# Shaping a minibinder against SaV-like

Target, SaV-like (possibly one domain of the protein): MANNIEYKYSEAQIMADLMEYINQTYSGHYSQNKFQATEFIIDAGHGDGFCIGNIIKYAQRYGLKNGKNKADLMKIIHYAIICMHKNHYRDDSTSGETEAEFGGTFGR

Starting minibinder, 89 residues: SIKEELIKEYDKLIELADNPESSEEEIYEQLFKVVQLVAKLDPNSDFSKLKSVDDVREKVKELKEAYPNVPLPIIIKYVAANEVDDALN

Structure prediction before any mutation:
């Protein structure tokens, strides 16, 4: 991070570790099938319930199963990112004309 | 190794799930094999509680009820991939 902010809660290190965790989820064959299934569930109209439901699942698990497990927090954040992508960053979330994938209107 | 065996059995599960000729029975039996291997690597996983094919069927039924109109193969892929990733890492 090329700035002069003195972070109080390890934000820079946590974000770096989160990106490493997320990058790892892209590297395996089993990870790709998880993403395929996740995208299908979202496209079927269950995206909010799926993401928020999993956030709740791992929040309830934290501190009970396997103790205060950092991986459970990483999963919570990752599902929040997916939900944020779906609702706020995906082209069709803005009702924009850039939904070219269905009609091939840009860069196809 | 158990990790190598898990990867092998997971790949077989995906082949069954992707094949429209596969019966539900074949898929659930293969998923249970994957469950057993995950439980060996991570005895604290959610999969460690699934002791039979019937337990596996009930777990998948819960997900089918939570996500209506999502095909069984997609639910299987999600369930297996999530827990396999946790067990290997």
């Amino acid at each position: 991070m090329a700035n002069n902010i003195e972070y109080k809660y390890s934000e820079a290190q946590i974000m770096a570790d989160l990106m490493e965790y997320i990058n790892q989820t892209y590297s395996g064959h089993y990870s790709q099938n998880k993403f395929q299934a996740t995208e299908f569930i979202i496209d079927a109209g269950h995206g909010d319930g799926f993401c928020i439901g999993n956030i709740i699942k791992y929040a309830q698990r934290y501190g009970l199963k396997n103790g205060k497990n950092k991986a459970d927090l990483m999963k919570i954040i990752h599902y929040a990112i997916i939900c944020m992508h779906k609702n706020h960053y995906r082209d069709d979330s803005t009702s924009g004309e850039t939904e070219a994938e269905f009609g091939g209107t840009f860069g196809r | 190794s158990i990790k190598e065996e898990l990867i092998k059995e997971y790949d077989k599960l995906i082949e069954l799930a992707d094949n429209p000729e596969s019966s539900e029975e074949e898929i659930y039996e293969q998923l249970f094999k994957v469950v057993q291997l995950v439980a060996k690597l991570d005895p604290n996983s959610d999969f460690s509680k699934l002791k039979s094919v019937d337990d596996v069927r009930e777990k998948v039924k819960e997900l089918k009820e939570a996500y209506p109109n999502v095909p069984l193969p997609i639910i299987i892929k999600y369930v297996a991939a999530n827990e396999v990733d946790d067990a290997l890492n």

The binder's fourth helix lies along a largely helical target surface, with Ala37, Phe40 and Phe50 toward one end and Lys34 and Lys75 toward the other. The loop before that helix covers target Ile41 and His46. At the flanks, the binder's first helix meets target Tyr30, and another binder loop approaches target Lys65.

All structures here are computed, and every effect on binding is an estimate that no experiment has tested. Each step makes one or two swaps in the working design, the best binder so far.

## The fourth helix and nearby loops

What does p.Ala81Leu do by enlarging a side chain on the fourth helix?

Prediction: binding stays about the same, so alanine remains. Leucine rests against target Lys34 as alanine does. Elsewhere, the binder's first helix gains hydrogen bonds to target Tyr30, while binder Asp85 loses contact with that ring.

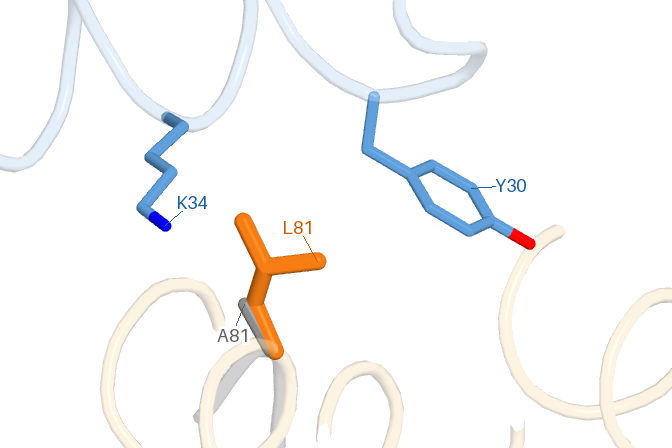
The swap p.Ala81Leu beside target Tyr30 and Lys34, with the old side chain gray, the new one orange and target residues blue. Each close-up shows one of several predicted models, with close polar atoms joined by dashes; the description keeps to bonds found in a majority of the models.

Does a longer polar side chain in the flanking loop, p.Ser45Gln, matter?

Prediction: the variant binds about equally well and is set aside. Glutamine lies against target Lys65, which serine only grazes, but that added contact appears to be worth little.

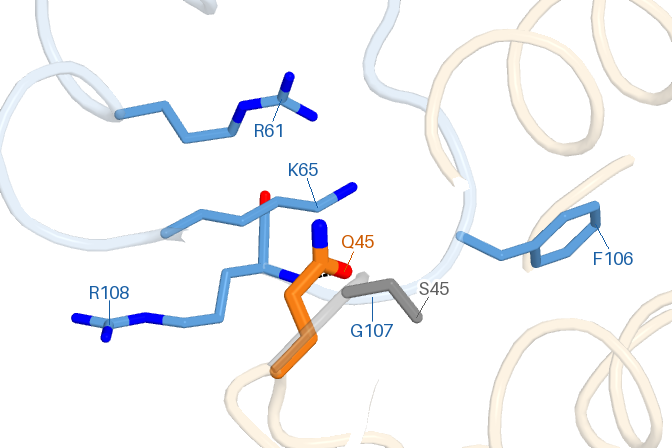
The swap p.Ser45Gln near target Arg61, Lys65 and Phe106.

How does the fourth helix take p.Asn82Ser + p.Leu88Ile?

Prediction: binding is essentially unchanged, and neither swap is kept. The shorter serine gives up hydrogen bonds to target Lys34 and Tyr58, and isoleucine largely lets go of target Tyr30. Binder Val70 gains contact with target Phe40, though whether that compensates is unclear.

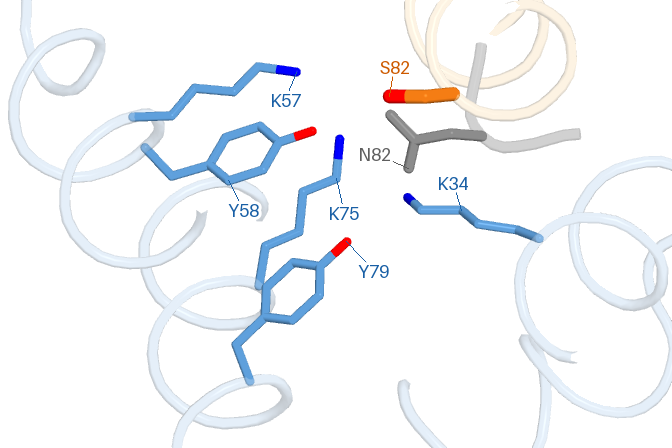
The swap p.Asn82Ser among target Lys34, Lys57 and Tyr58.

What follows from a charge reversal and a proline, p.Glu58Lys + p.Ile74Pro?

Prediction: the pair binds much like the working design, which stays. Binder position 58 has no lasting target contact with either charge. Proline keeps isoleucine's contacts with target Ala37 and Phe40, perhaps because proline is often tolerated near the start of a helix.

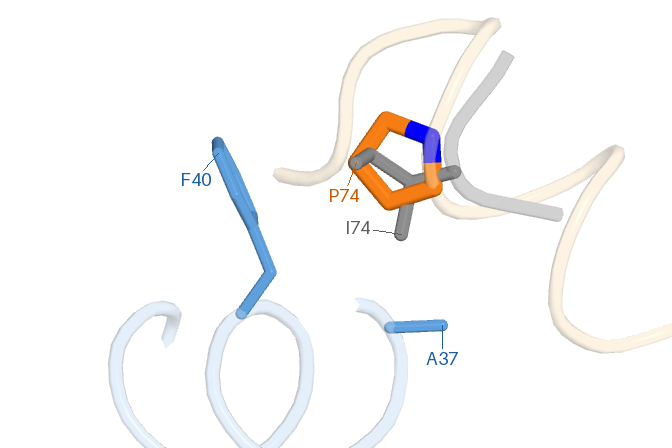
The swap p.Ile74Pro beside target Ala37 and Phe40.

And if p.Tyr67Phe + p.Asp86Met removes a hydroxyl and a charge?

Prediction: there is no appreciable change in binding, and the pair is dropped. Phenylalanine covers target Ile41, His46 and Phe50 as tyrosine does, suggesting that the ring does the work. Methionine trades a salt bridge with target Lys75 for packing against that lysine and target Tyr58.

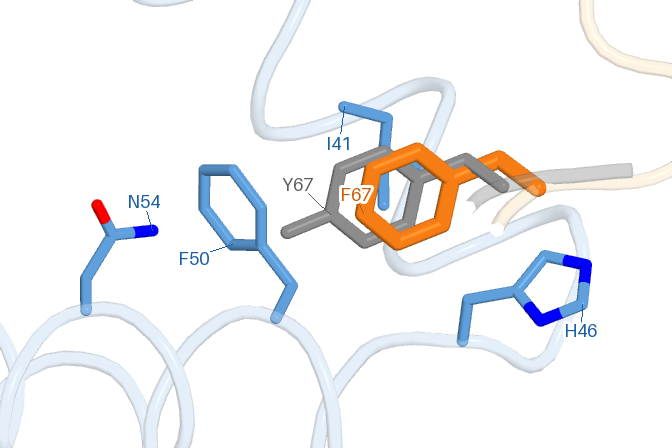
The swap p.Tyr67Phe against target Ile41, His46 and Phe50.

Do different hydrophobic shapes, p.Ile74Met + p.Leu88Val, make a difference?

Prediction: binding is comparable, so the working design stands. Methionine adds target Gln36 to the existing contacts with Ala37 and Phe40, while the shorter valine scarcely reaches target Tyr30.

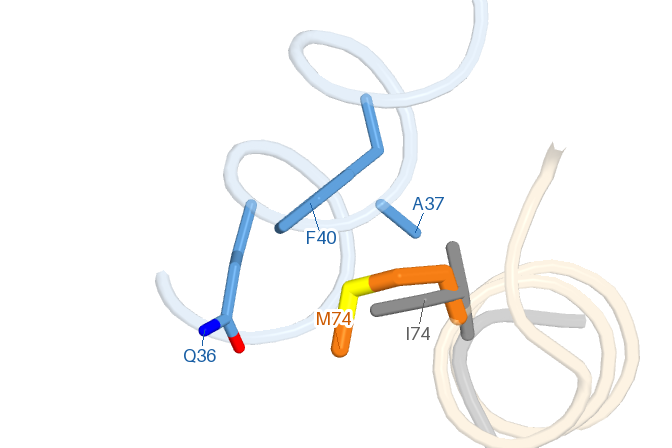
The swap p.Ile74Met, from the paired variant, with target Gln36, Ala37 and Phe40.

What about p.Ile74Met alone?

Prediction: this too binds about as well, and isoleucine stays. Methionine touches target Gln36 and Phe40 but leaves Ala37. The previous pair therefore seems unlikely to conceal a large gain cancelled by a large loss.

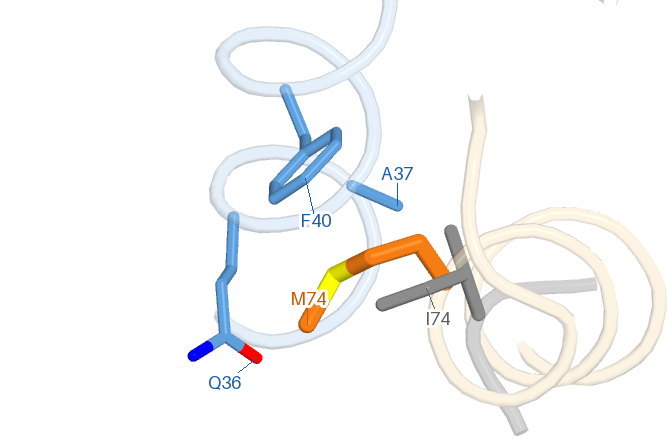
The single swap p.Ile74Met with target Gln36, Ala37 and Phe40.

Where does p.Ile74Val + p.Asp85Glu lead, shortening one side chain and lengthening another?

Prediction: binding holds level, and neither swap carries forward. Valine still meets target Ala37 and Phe40. Glutamate exchanges aspartate's contact with target Tyr30 for a salt bridge to target Lys34. Such bridges often yield little, because both charges must shed water.

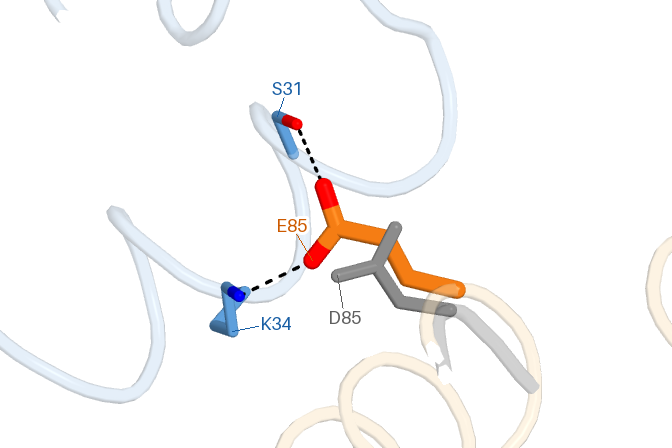
The swap p.Asp85Glu near target Ser31 and Lys34.

## Around the target's basic patch

What happens when p.Asn44Met puts a nonpolar side chain in the flanking loop?

Prediction: the variant binds better and becomes the working design. A hydrogen bond to target Asn66 gives way to packing against target Lys65, whose long hydrocarbon stem plausibly suits methionine. Binder Lys77 also gains contact with target Asn33, and binder Asn89 hydrogen-bonds to target Tyr30.

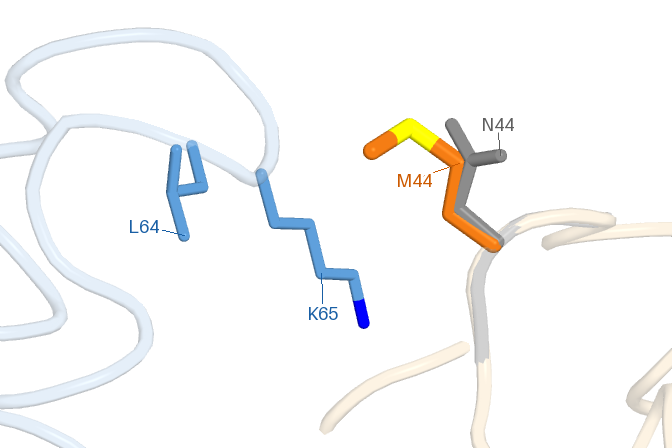
The swap p.Asn44Met beside target Leu64 and Lys65.

How does the binder fare when p.Asp46Gln + p.Asp86Phe replaces two acids?

Prediction: it binds far worse, and both aspartates stay. In the working design, binder Asp46 now has no steady partner, whereas Asp86 forms salt bridges with target Lys57, Arg61 and Lys75 and a hydrogen bond with target Tyr58. The variant cannot be placed reliably on the target, so its contacts are unknown. Since methionine is tolerated at 86 in an earlier pair, lost charge may not be the whole explanation. The rigid ring may fit poorly, and the glutamine may contribute.

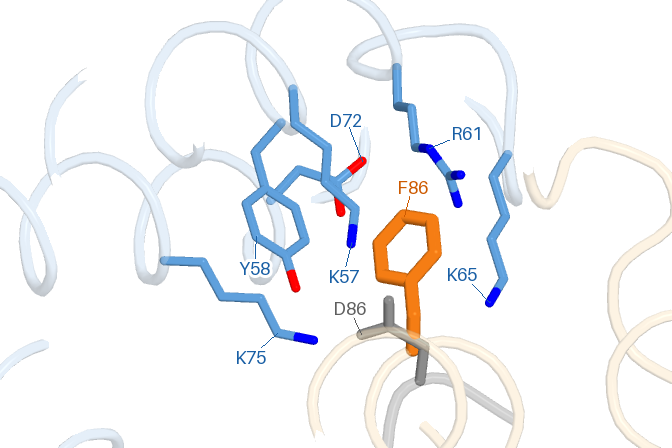
The swap p.Asp86Phe with target Lys57, Tyr58, Arg61 and Lys75.

## Target Tyr30 and the edges of the site

What comes of two leucines, p.Tyr10Leu + p.Ala81Leu?

Prediction: together they bind better, and both are kept. Binder Leu10 retains the contact with target Tyr30, while Leu81 reaches beyond target Lys34 to Tyr30 and Asn33. Binder Ile7 and Asp11 also close in on target Tyr30 as binder Asp85 withdraws. The swap at 81 is neutral alone in the starting design, so the benefit may come from Leu10 or from the combination.

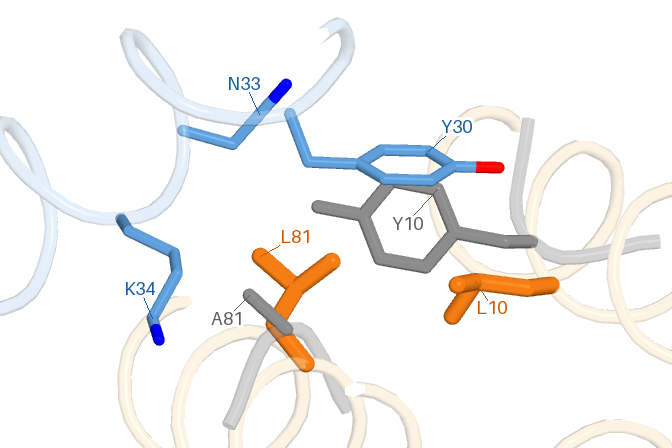
The swaps p.Tyr10Leu + p.Ala81Leu around target Tyr30, Asn33 and Lys34.

Suppose p.Asp11Tyr + p.Tyr67Glu adds a ring in one place and removes one in another: what then?

Prediction: binding is far worse, and the pair is discarded. Binder Tyr11 keeps aspartate's partner, target Tyr30, now bonding to its backbone, and adds target His29. Glu67, however, loses the ring's packing against target Ile41, His46 and Phe50, and binder Pro68 comes off target His46. A charge on this largely nonpolar patch is the likelier cause, although the step does not isolate it.

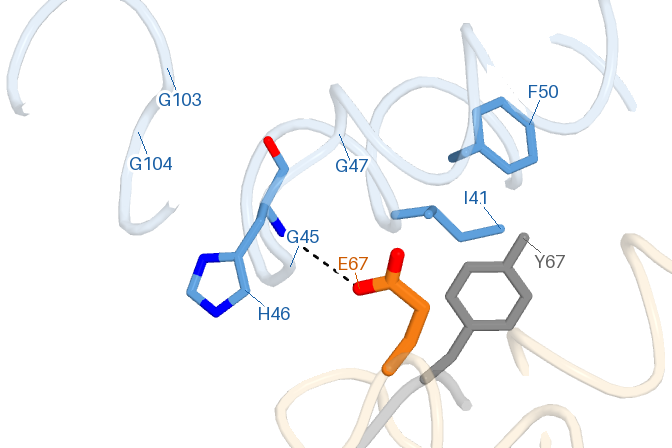
The swap p.Tyr67Glu near target Ile41, Gly45, His46 and Phe50.

What is the effect of p.Asp46Val in the flanking loop?

Prediction: the design binds better, so valine carries forward. Where aspartate has no steady contact, valine settles against target Gly107. Binder Leu63 and Tyr67 also meet target Phe106, suggesting that a less polar surface accommodates the target's tail.

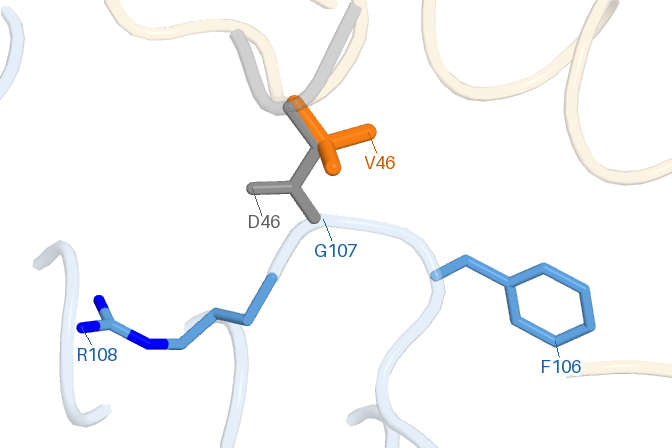
The swap p.Asp46Val beside target Phe106, Gly107 and Arg108.

Do the conservative swaps p.Ile14Leu + p.Val60Met register at all?

Prediction: this pair binds better and joins the working design. Leucine touches target Tyr30 just as isoleucine does, and binder position 60 has no consistent target contact before or after. The contacts do not explain the gain.

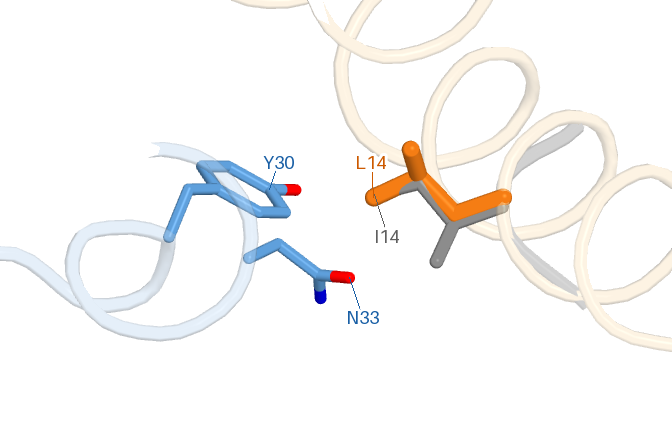
The swap p.Ile14Leu near target Tyr30 and Asn33.

## The central patch and target His46

How does the interface respond to p.Ile7Glu + p.Tyr78Gly?

Prediction: the variant binds worse and is not kept. Binder Tyr78 nestles among target Lys34, Ala37, Ile41, Phe50 and Phe106 and hydrogen-bonds to target Tyr79. Glycine surrenders nearly all of this and may loosen the helix. At binder position 7, packing against target Tyr30 gives way to a backbone hydrogen bond, so either swap could contribute.

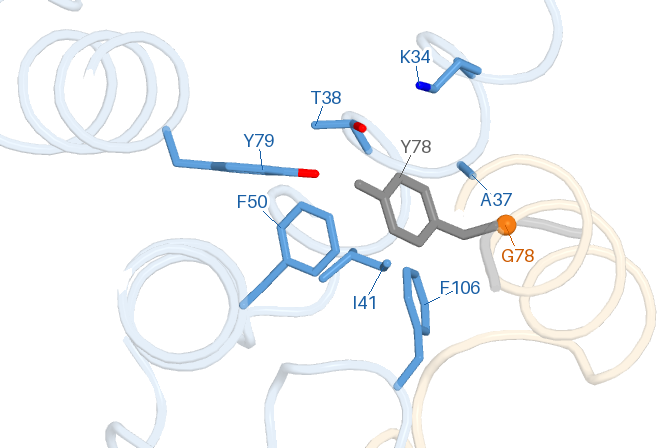
The swap p.Tyr78Gly amid target Ala37, Ile41, Phe50, Tyr79 and Phe106.

What if p.Asn69Asp turns a loop amide into an acid of similar size?

Prediction: binding is worse, and asparagine remains. Binder Asn69 hydrogen-bonds to target His46 and the backbone of target Ala44, whereas aspartate only brushes them. A likely reason is that the charged side chain cannot donate a hydrogen bond as the amide can.

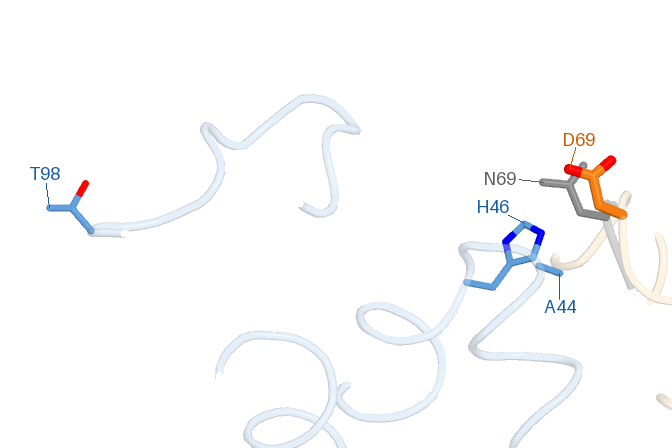
The swap p.Asn69Asp beside target Ala44 and His46.

## The whole interface

The best design of the series carries p.Tyr10Leu + p.Ile14Leu + p.Asn44Met + p.Asp46Val + p.Val60Met + p.Ala81Leu. It is predicted to bind far better than the start, with a confidently modelled interface.

Its sequence: SIKEELIKELDKLLELADNPESSEEEIYEQLFKVVQLVAKLDPMSVFSKLKSVDDVREKMKELKEAYPNVPLPIIIKYVALNEVDDALN

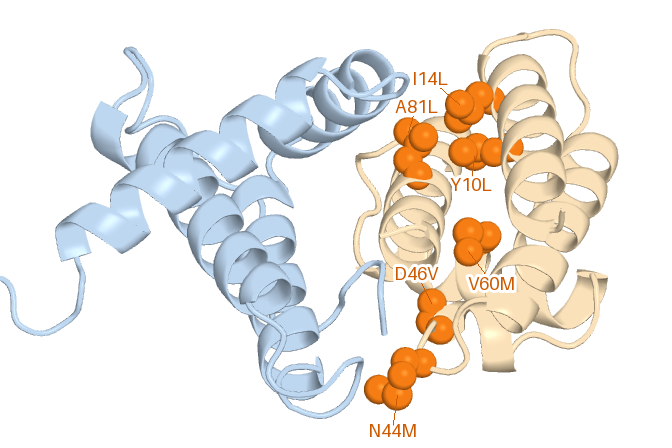
The whole complex, with the target pale blue, the binder pale orange and side chains that differ from the start as orange spheres.

What, then, does this target want? The predictions favor aromatic rings at binder positions 67 and 78, over target Ile41 and Phe50, with an amide at 69 beside target Ala44 and His46. They favor surrounding target Tyr30 with aliphatic side chains at binder positions 7, 10, 14 and 81, though that evidence comes from paired swaps. Nonpolar residues at binder positions 44 and 46 suit target Lys65 and Gly107, and binder Asp86 complements the basic patch.

Binder positions 74 and 88 accept several nonpolar shapes with little predicted change. The models argue against an acid at 69 and, less directly because each comes with a second swap, against a charge at 67, glycine at 78 and a bulky ring at 86.